How does a protein grip a helical surface where greasy side chains lie among polar amides and acids? It must cover the hydrocarbon without stranding polar groups that give up their water. That is the problem posed by this coil-containing protein from an unclassified Caudoviricetes virus.

The target reads: MKTREEKLEQALKDVKLDCEKVIQNLVNTGCDEAWSIVKLNNMIQDVDDSLKPECLNCHGDGYILDTDDNEWPCPECP

Our starting binder, a nanobody, reads: EVQLQASGGGLVQAGGSLRLSCAASRSLHSILLMGWYRQAPGKQRELVASILNTGLLVYPDSVKGRFAISRDNAENTVYLQMNSLKPEDTAVYYCNTFTDDYEPFWGQGTQVTVSS

Folding the sequences together gives this model.
């Protein structure tokens, strides 16, 4: 049984896939206006941003601060 | 205003390769999408490759595996590598950009002719 969170994650992945399919169909049928492609790509990017796991160490920043506010690469992020 | 200069076209035998270049008159960082389009006589313009500011690459099925788009931000230039060329690839090739003002800019075309 899927949790509510797992269902929402799957729904977001499904939206992303649909956007990718729409882009491909637009270019294959010649309905390839740049505005349409850019808007669909923005939706894909929003999904990808929403699906990013938040790093527990840096909370998604990619860096951590020392006591003097110097930035260091987050050791828990690749 | 962005000005685009497309170059690299020419005559090539089927199975051959060409690399097209599209140089922008200013920095590409405000550009959301760059694309290559082509138009053969009597046909509608069609997209053959695009690269978005997110890195997404888009190709119609007719050129997938044969064409590759890339960009060089230091040179303000976008390239189209065309391999395994076929006579049906004969067309005038245009580059365009789409900026964060949602305005398209088009370059002058470059002729590609693929002989059988």
């Amino acid at each position: 049984m899927k949790t509510r969170e797992e269902k929402l994650e799957q729904a977001l992945k499904d939206v992303k896939l649909d956007c990718e399919k729409v882009i491909q169909n637009l270019v294959n049928t010649g309905c390839d206006e740049a505005w349409s492609i850019v808007k669909l790509n923005n939706m894909i990017q929003d999904v990808d941003d929403s699906l990013k796991p938040e790093c527990l160490n840096c909370h998604g920043d990619g860096y951590i601060l020392d006591t003097d506010d110097n930035e260091w690469p987050c050791p828990e992020c690749p | 205003e962005v000005q685009l200069q497309a170059s690299g076209g020419g005559l090539v035998q089927a199975g051959g390769s060409l690399r097209l270049s599209c140089a922008a008159s200013r920095s590409l960082h405000s550009i959301l999408l760059m694309g290559w389009y082509r138009q053969a006589p009597g046909k509608q313009r069609e997209l053959v490759a695009s690269i978005l500011n997110t890195g997404l690459l888009v190709y119609p099925d007719s050129v997938k595996g044969r064409f590759a788009i890339s960009r060089d931000n230091a040179e303000n230039t976008v390239y189209l590598q065309m391999n395994s060329l076929k006579p049906e690839d004969t067309a005038v090739y245009y580059c365009n950009t789409f900026t964060d003002d949602y305005e398209p800019f088009w370059g002058q075309g470059t002729q590609v002719t693929v002989s059988s």

Numbering runs sequentially along each chain, without an antibody scheme. All structures and outcomes here come from computation rather than measurement. Each step makes substitutions in the baseline, the best design so far.

True or false: Leu56Phe with Tyr59Ala weakens binding? In the binder's CDR2 loop, Leu56 rests against the target's Asn41, and Tyr59 hydrogen-bonds through its backbone to the target's Gln24. True, binding is predicted to weaken. No reliable pose emerges, so neither substitution can be singled out.

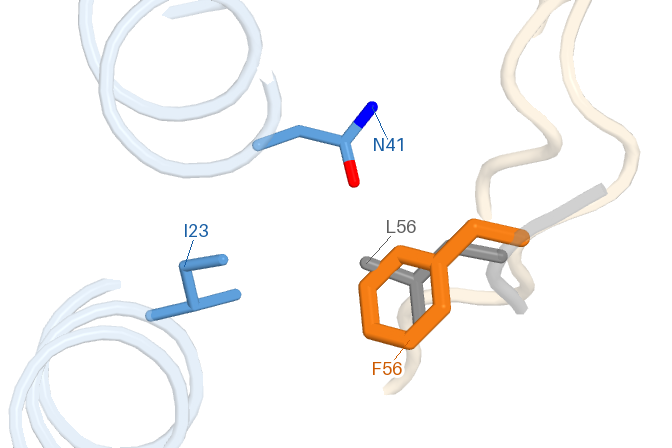
Leu56Phe, laid onto the earlier pose near target Ile23 and Asn41, with the old side chain gray, the new one orange and target residues blue. In every panel, a dashed line is a polar contact in that particular model; the description keeps to bonds found in a majority of the models.

Should we expect Leu33Tyr with Thr54Asn to boost binding? Leu33, in CDR1, covers the target's Ala34, Ile37 and Val38, while Thr54, in CDR2, hydrogen-bonds to its Asn41. Yes, a boost is predicted, and this becomes the baseline. Tyr33 covers the same patch, and Asn54 keeps the bond while reaching the target's Gln45, although the binder's Tyr102 leaves target Trp35. The broader ring or the longer amide may be responsible.

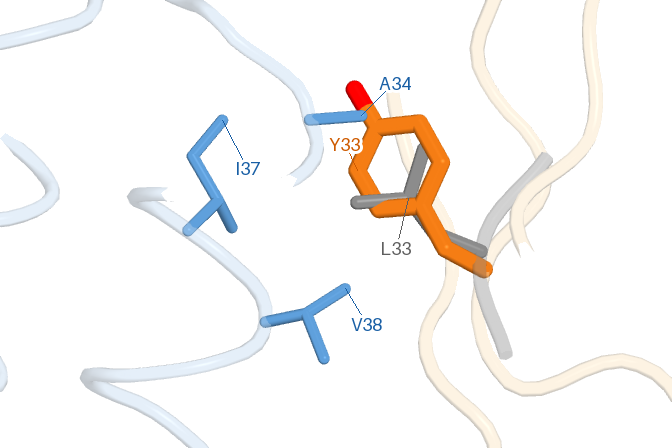
Leu33Tyr beside target Ala34, Ile37 and Val38.

Is Tyr59Leu alone likely to be harmful, given that the tyrosine binds the target's Gln24 through its backbone? Yes, the predicted harm is large, and no dependable pose remains. Leucine offers the same backbone, so the contacts do not explain this.

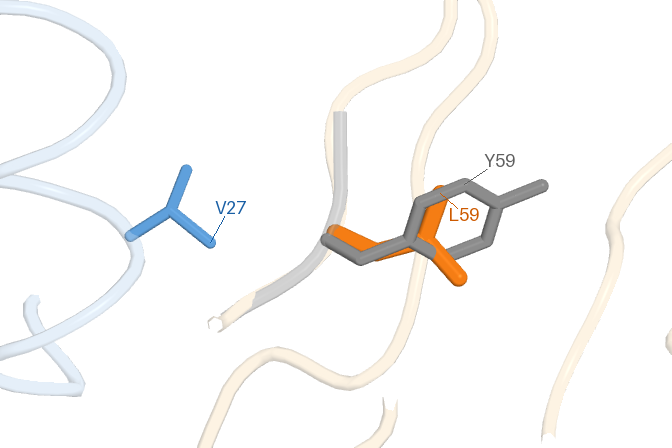
Tyr59Leu near target Val27.

Does binding get better or worse with Asn54Phe, which replaces the amide touching the target's Asn41 and Gln45? Much worse, most likely. The complex cannot be placed with confidence, perhaps because a bulky ring offers these polar neighbours no comparable hydrogen bond.

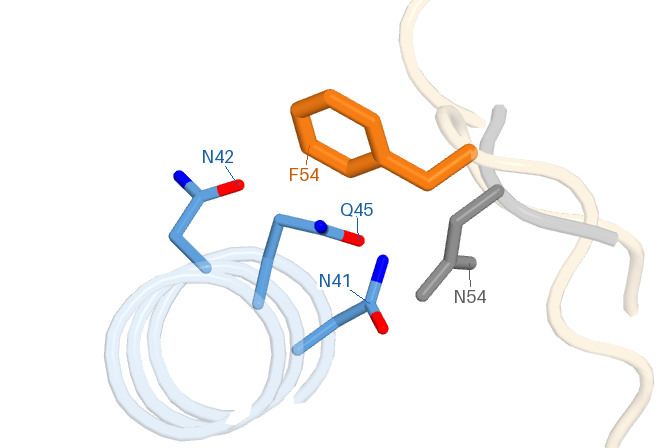
Asn54Phe near target Asn41, Asn42 and Gln45.

Is binding lost with Tyr33His and Val58Ile? Tyr33 lies on the target's Ala34, Ile37 and Val38, and Val58, in CDR2, on its Ile23 and Val27. Yes, predicted binding falls steeply, leaving no clear pose. Histidine may be too polar for its patch, or isoleucine may crowd its neighbours.

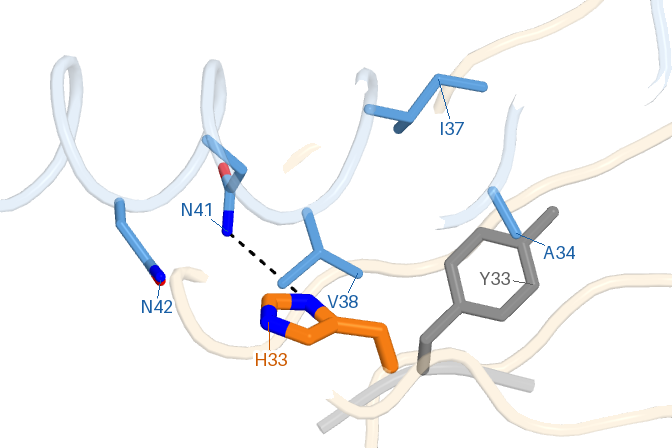
Tyr33His near target Ala34, Ile37 and Val38.

Which binds more tightly, the baseline or Leu32Asn, which replaces a CDR1 leucine leaning on the target's Val38? The baseline is predicted to. The variant's pose is uncertain, plausibly because an amide makes a poor cover for valine's methyl groups.

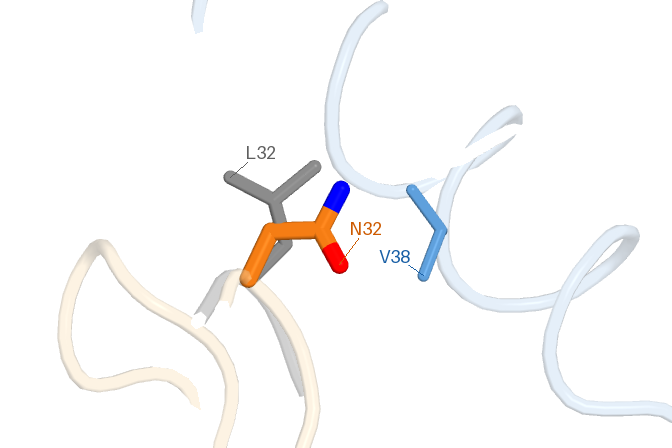
Leu32Asn beside target Val38.

True or false: Leu56Gln with Val58Leu makes a weaker binder? Leu56 now only grazes the target's Ile23, Asn41 and Ile44, while Val58 sits against its Ile23 and Val27. True, far weaker by prediction, with no trustworthy pose. Added polarity at 56 or altered branching at 58 could disturb the fit.

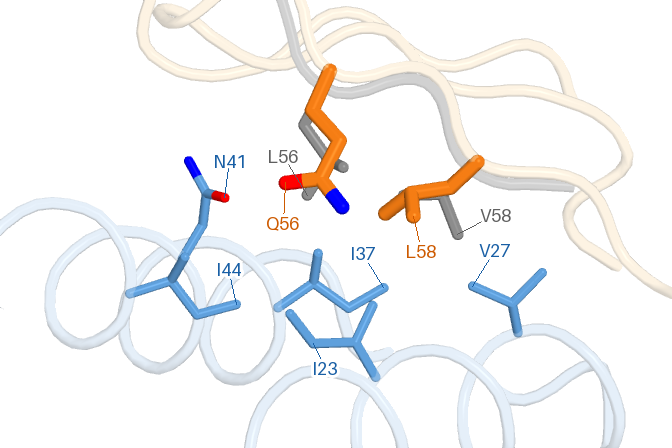
Leu56Gln and Val58Leu near target Ile23, Val27, Asn41 and Ile44.

Should we expect a boost from Asn53Asp with Asn54Arg? In CDR2, Asn53 brushes the target's Asn41 and Gln45, and Asn54 bonds to the first and touches the second. No, expect a severe decline, without a settled pose. Charged groups may cost more to strip of water than these neutral amides can repay.

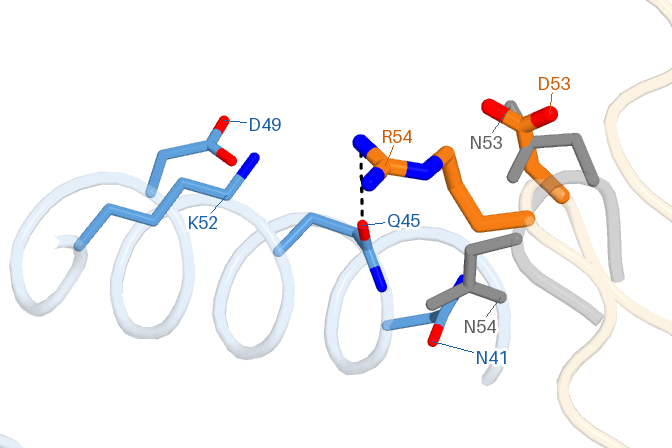
Asn53Asp and Asn54Arg near target Asn41, Gln45, Asp49 and Lys52.

Are Leu32Asp and Leu52His likely to be harmful together? Leu32 touches the target's Val38, and Leu52, in CDR2, spans its Ile37, Val38 and Asn41. Yes, likely very harmful, and no convincing pose is found. Both put polar groups against hydrocarbon, a plausible cause.

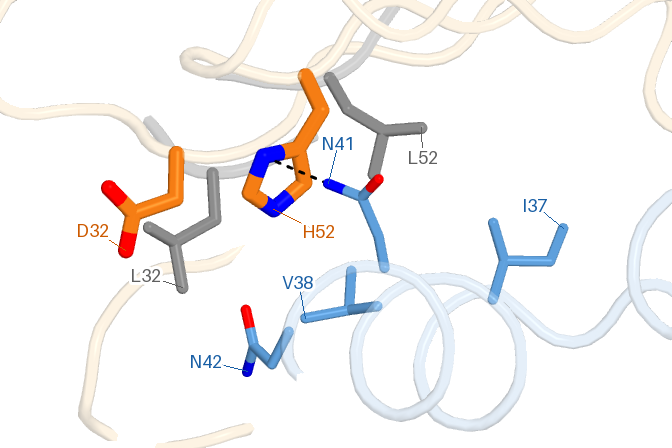
Leu32Asp and Leu52His near target Ile37, Val38 and Asn41.

Is binding better or worse with Tyr33Arg and Tyr59Arg? One tyrosine covers the target's Ala34, Ile37 and Val38, and the other's backbone holds its Gln24. Far worse, most likely, with the pose unresolved. Charge over the greasy patch is a suspect, though position 59 may contribute.

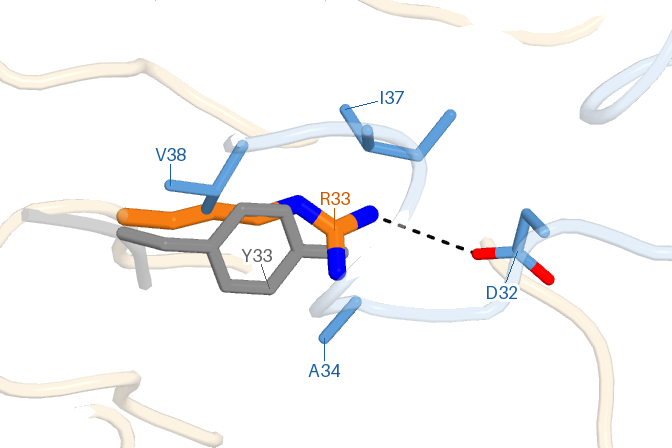
Tyr33Arg near target Asp32, Ala34, Ile37 and Val38.

Is binding lost with Asn54Thr and Phe98Leu? Asn54 meets the target's Asn41 and Gln45, while Phe98, in CDR3, presses on its Ala34, Trp35 and Val38. Yes, a sharp decline is predicted, with no reliable pose. Threonine bonded to target Asn41 in the starting design, but that does not establish leucine as the cause.

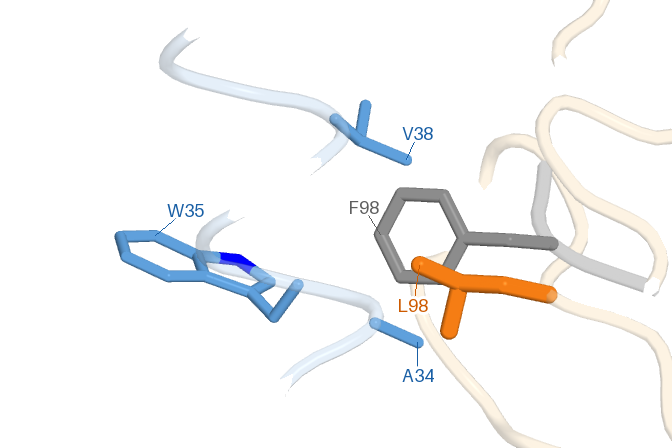
Phe98Leu beside target Ala34, Trp35 and Val38.

Now compare Phe98Val alone, which removes that ring from the target's Ala34, Trp35 and Val38, with the baseline: which binds more tightly? The variant is predicted to, and we carry it forward. Val98 only skims target Ala34 and Val38, but the binder's Tyr102 now rests on Val38 and hydrogen-bonds to the target's Asn42. A compact side chain may leave its neighbour room to settle.

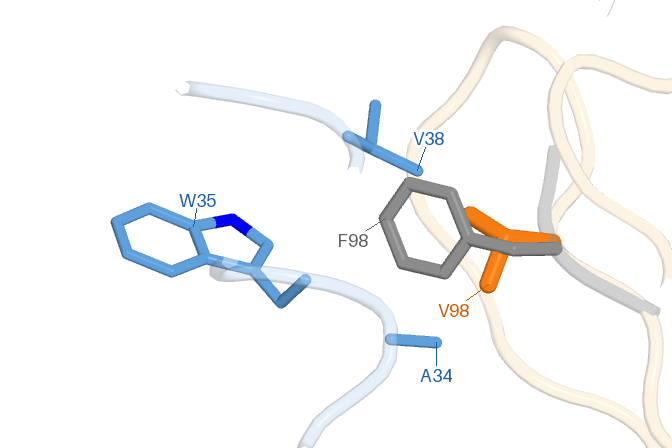
Phe98Val beside target Ala34, Trp35 and Val38.

True or false: Tyr59Asp with Asn96Leu weakens binding? Tyr59 makes its backbone bond to the target's Gln24, and Asn96, in CDR3, hardly reaches its Ala34. True, the predicted loss is large and the pose indeterminate. The old contacts offer little explanation.

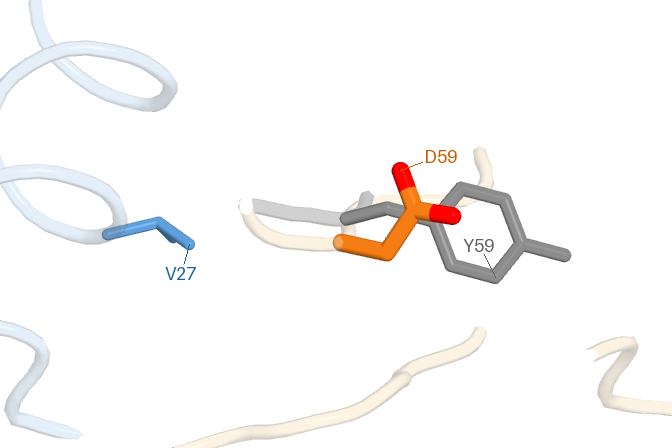
Tyr59Asp near target Val27.

Should we expect Asn54Leu with Leu56Ile to help? Asn54 engages the target's Asn41 and Gln45, while Leu56 lightly touches its Ile23, Asn41 and Ile44. No, expect a large decline, with no firm pose. Leucine cannot make the side-chain hydrogen bond, which fits the phenylalanine result, though isoleucine may share the blame.

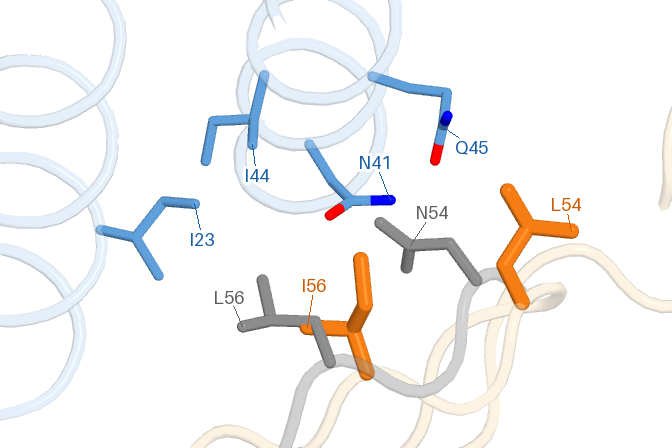
Asn54Leu and Leu56Ile near target Ile23, Asn41, Ile44 and Gln45.

Are Leu28Ser in CDR1 and Pro104Glu in CDR3 likely to be harmful, when neither old residue steadily touches the target? No, the pair is likely beneficial, and it joins the baseline. Ser28 stays clear, and Glu104 lies near the target's Glu33, a like charge. Elsewhere, the binder's Tyr37 gains a hydrogen bond to the backbone of target Ala34, and Val98 settles on target Val38. The benefit seems indirect, perhaps a change in loop shape.

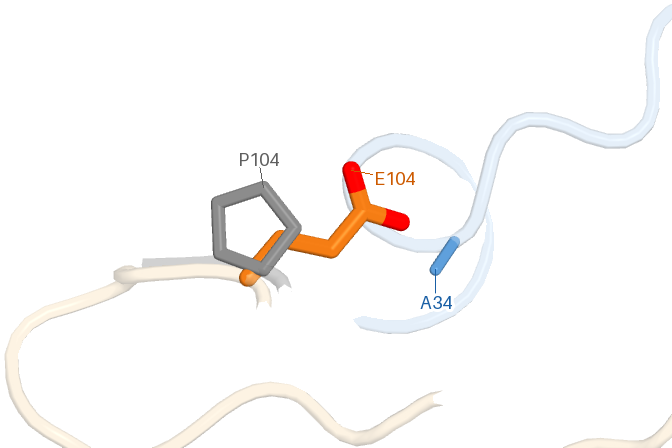
Pro104Glu near target Ala34.

Does binding get better or worse with Tyr33Phe and Tyr59Val? Tyr33 still covers the target's Ala34, Ile37 and Val38, and Tyr59 holds its Gln24. Most likely neither, so the baseline stays. Both new residues keep those contacts, though the binder's Lys64 loses its bond to that glutamine. The hydroxyl at 33 and the ring at 59 both seem dispensable here.

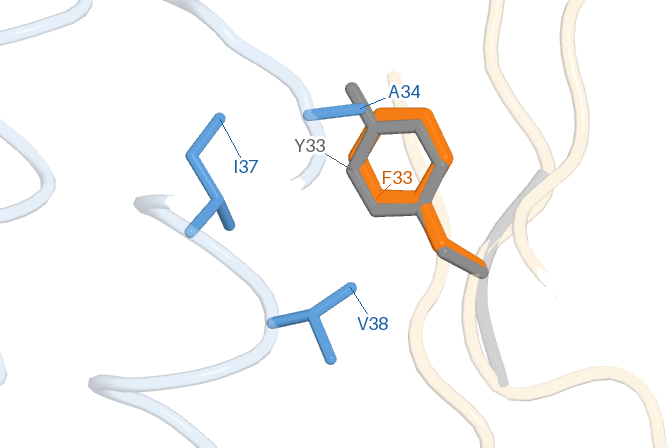
Tyr33Phe beside target Ala34, Ile37 and Val38.

Is binding lost with Leu52Gly and Val58Leu? Leu52 spans the target's Ile37, Val38 and Asn41, and Val58 meets its Ile23 and Val27. Yes, predicted binding drops heavily. Gly52 merely grazes target Asn41, and Leu58 keeps only Ile23. The binder's Asn53 loses bonds it has by now formed to target Asn41 and Gln45. Asn54 gains a bond to that glutamine and Leu56 leans on that asparagine, but these apparently cannot replace the lost hydrophobic cover.

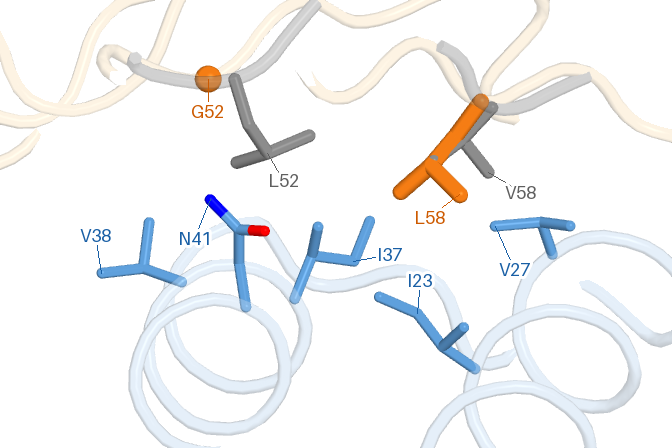
Leu52Gly and Val58Leu near target Ile23, Val27, Ile37, Val38 and Asn41.

Which binds more tightly, the baseline or Leu56Ile with Tyr59Phe? Leu56 skims the target's Ile23, Asn41 and Ile44, and Tyr59 bonds to its Gln24. The prediction favors the baseline. Ile56 nestles against target Ile44, Phe59 keeps the backbone bond, and the binder's Arg45 gains a salt bridge to target Glu33. Yet Asn53 loses its bond to target Asn41, which may outweigh those gains.

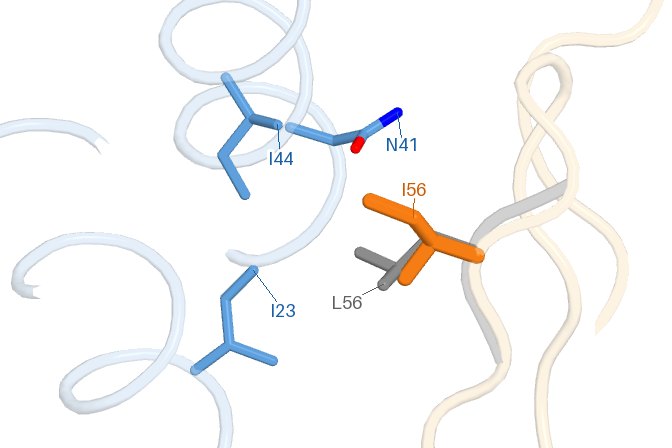
Leu56Ile near target Ile23, Asn41 and Ile44.

The best design therefore carries Leu28Ser, Leu33Tyr, Thr54Asn, Phe98Val and Pro104Glu. It is predicted to bind far better than the start, with moderate confidence in its interface.

Its sequence reads: EVQLQASGGGLVQAGGSLRLSCAASRSSHSILYMGWYRQAPGKQRELVASILNNGLLVYPDSVKGRFAISRDNAENTVYLQMNSLKPEDTAVYYCNTVTDDYEEFWGQGTQVTVSS

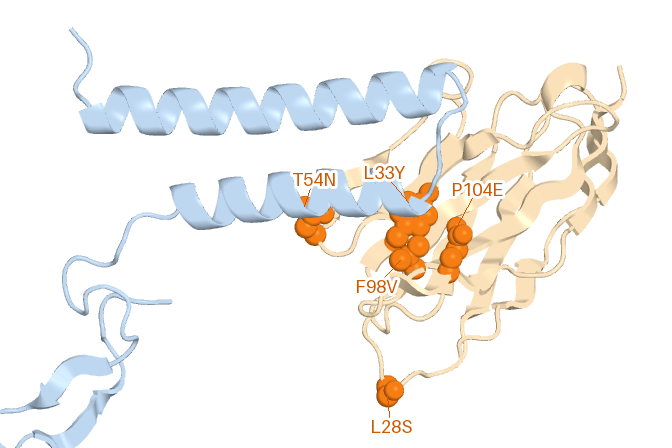
The final complex, with the target pale blue, the binder pale orange and side chains that differ from the start as orange spheres.

So what does this target want? The predictions favor hydrophobic cover for its Ala34, Ile37 and Val38, from binder leucines at 32 and 52 and tyrosine or phenylalanine at 33. They favor Val58 against its Ile23 and Val27, neutral amides at 53 and 54 facing its Asn41 and Gln45, and a compact Val98 alongside Tyr102, which reaches its Trp35, Val38 and Asn42. The binder's unchanged framework also carries the interface: Tyr37 and Leu47 hold the target's Asp32, Pro60 its Val27, Asp61 its Asn28 and Lys64 its Gln24.

The predictions discourage polar or charged groups over the greasy patch, removing the side chain at 52, and greasy or charged residues at 54, though much of this evidence comes from paired substitutions. Position 59 binds through its backbone yet responds unevenly to substitution, so tyrosine remains the cautious choice.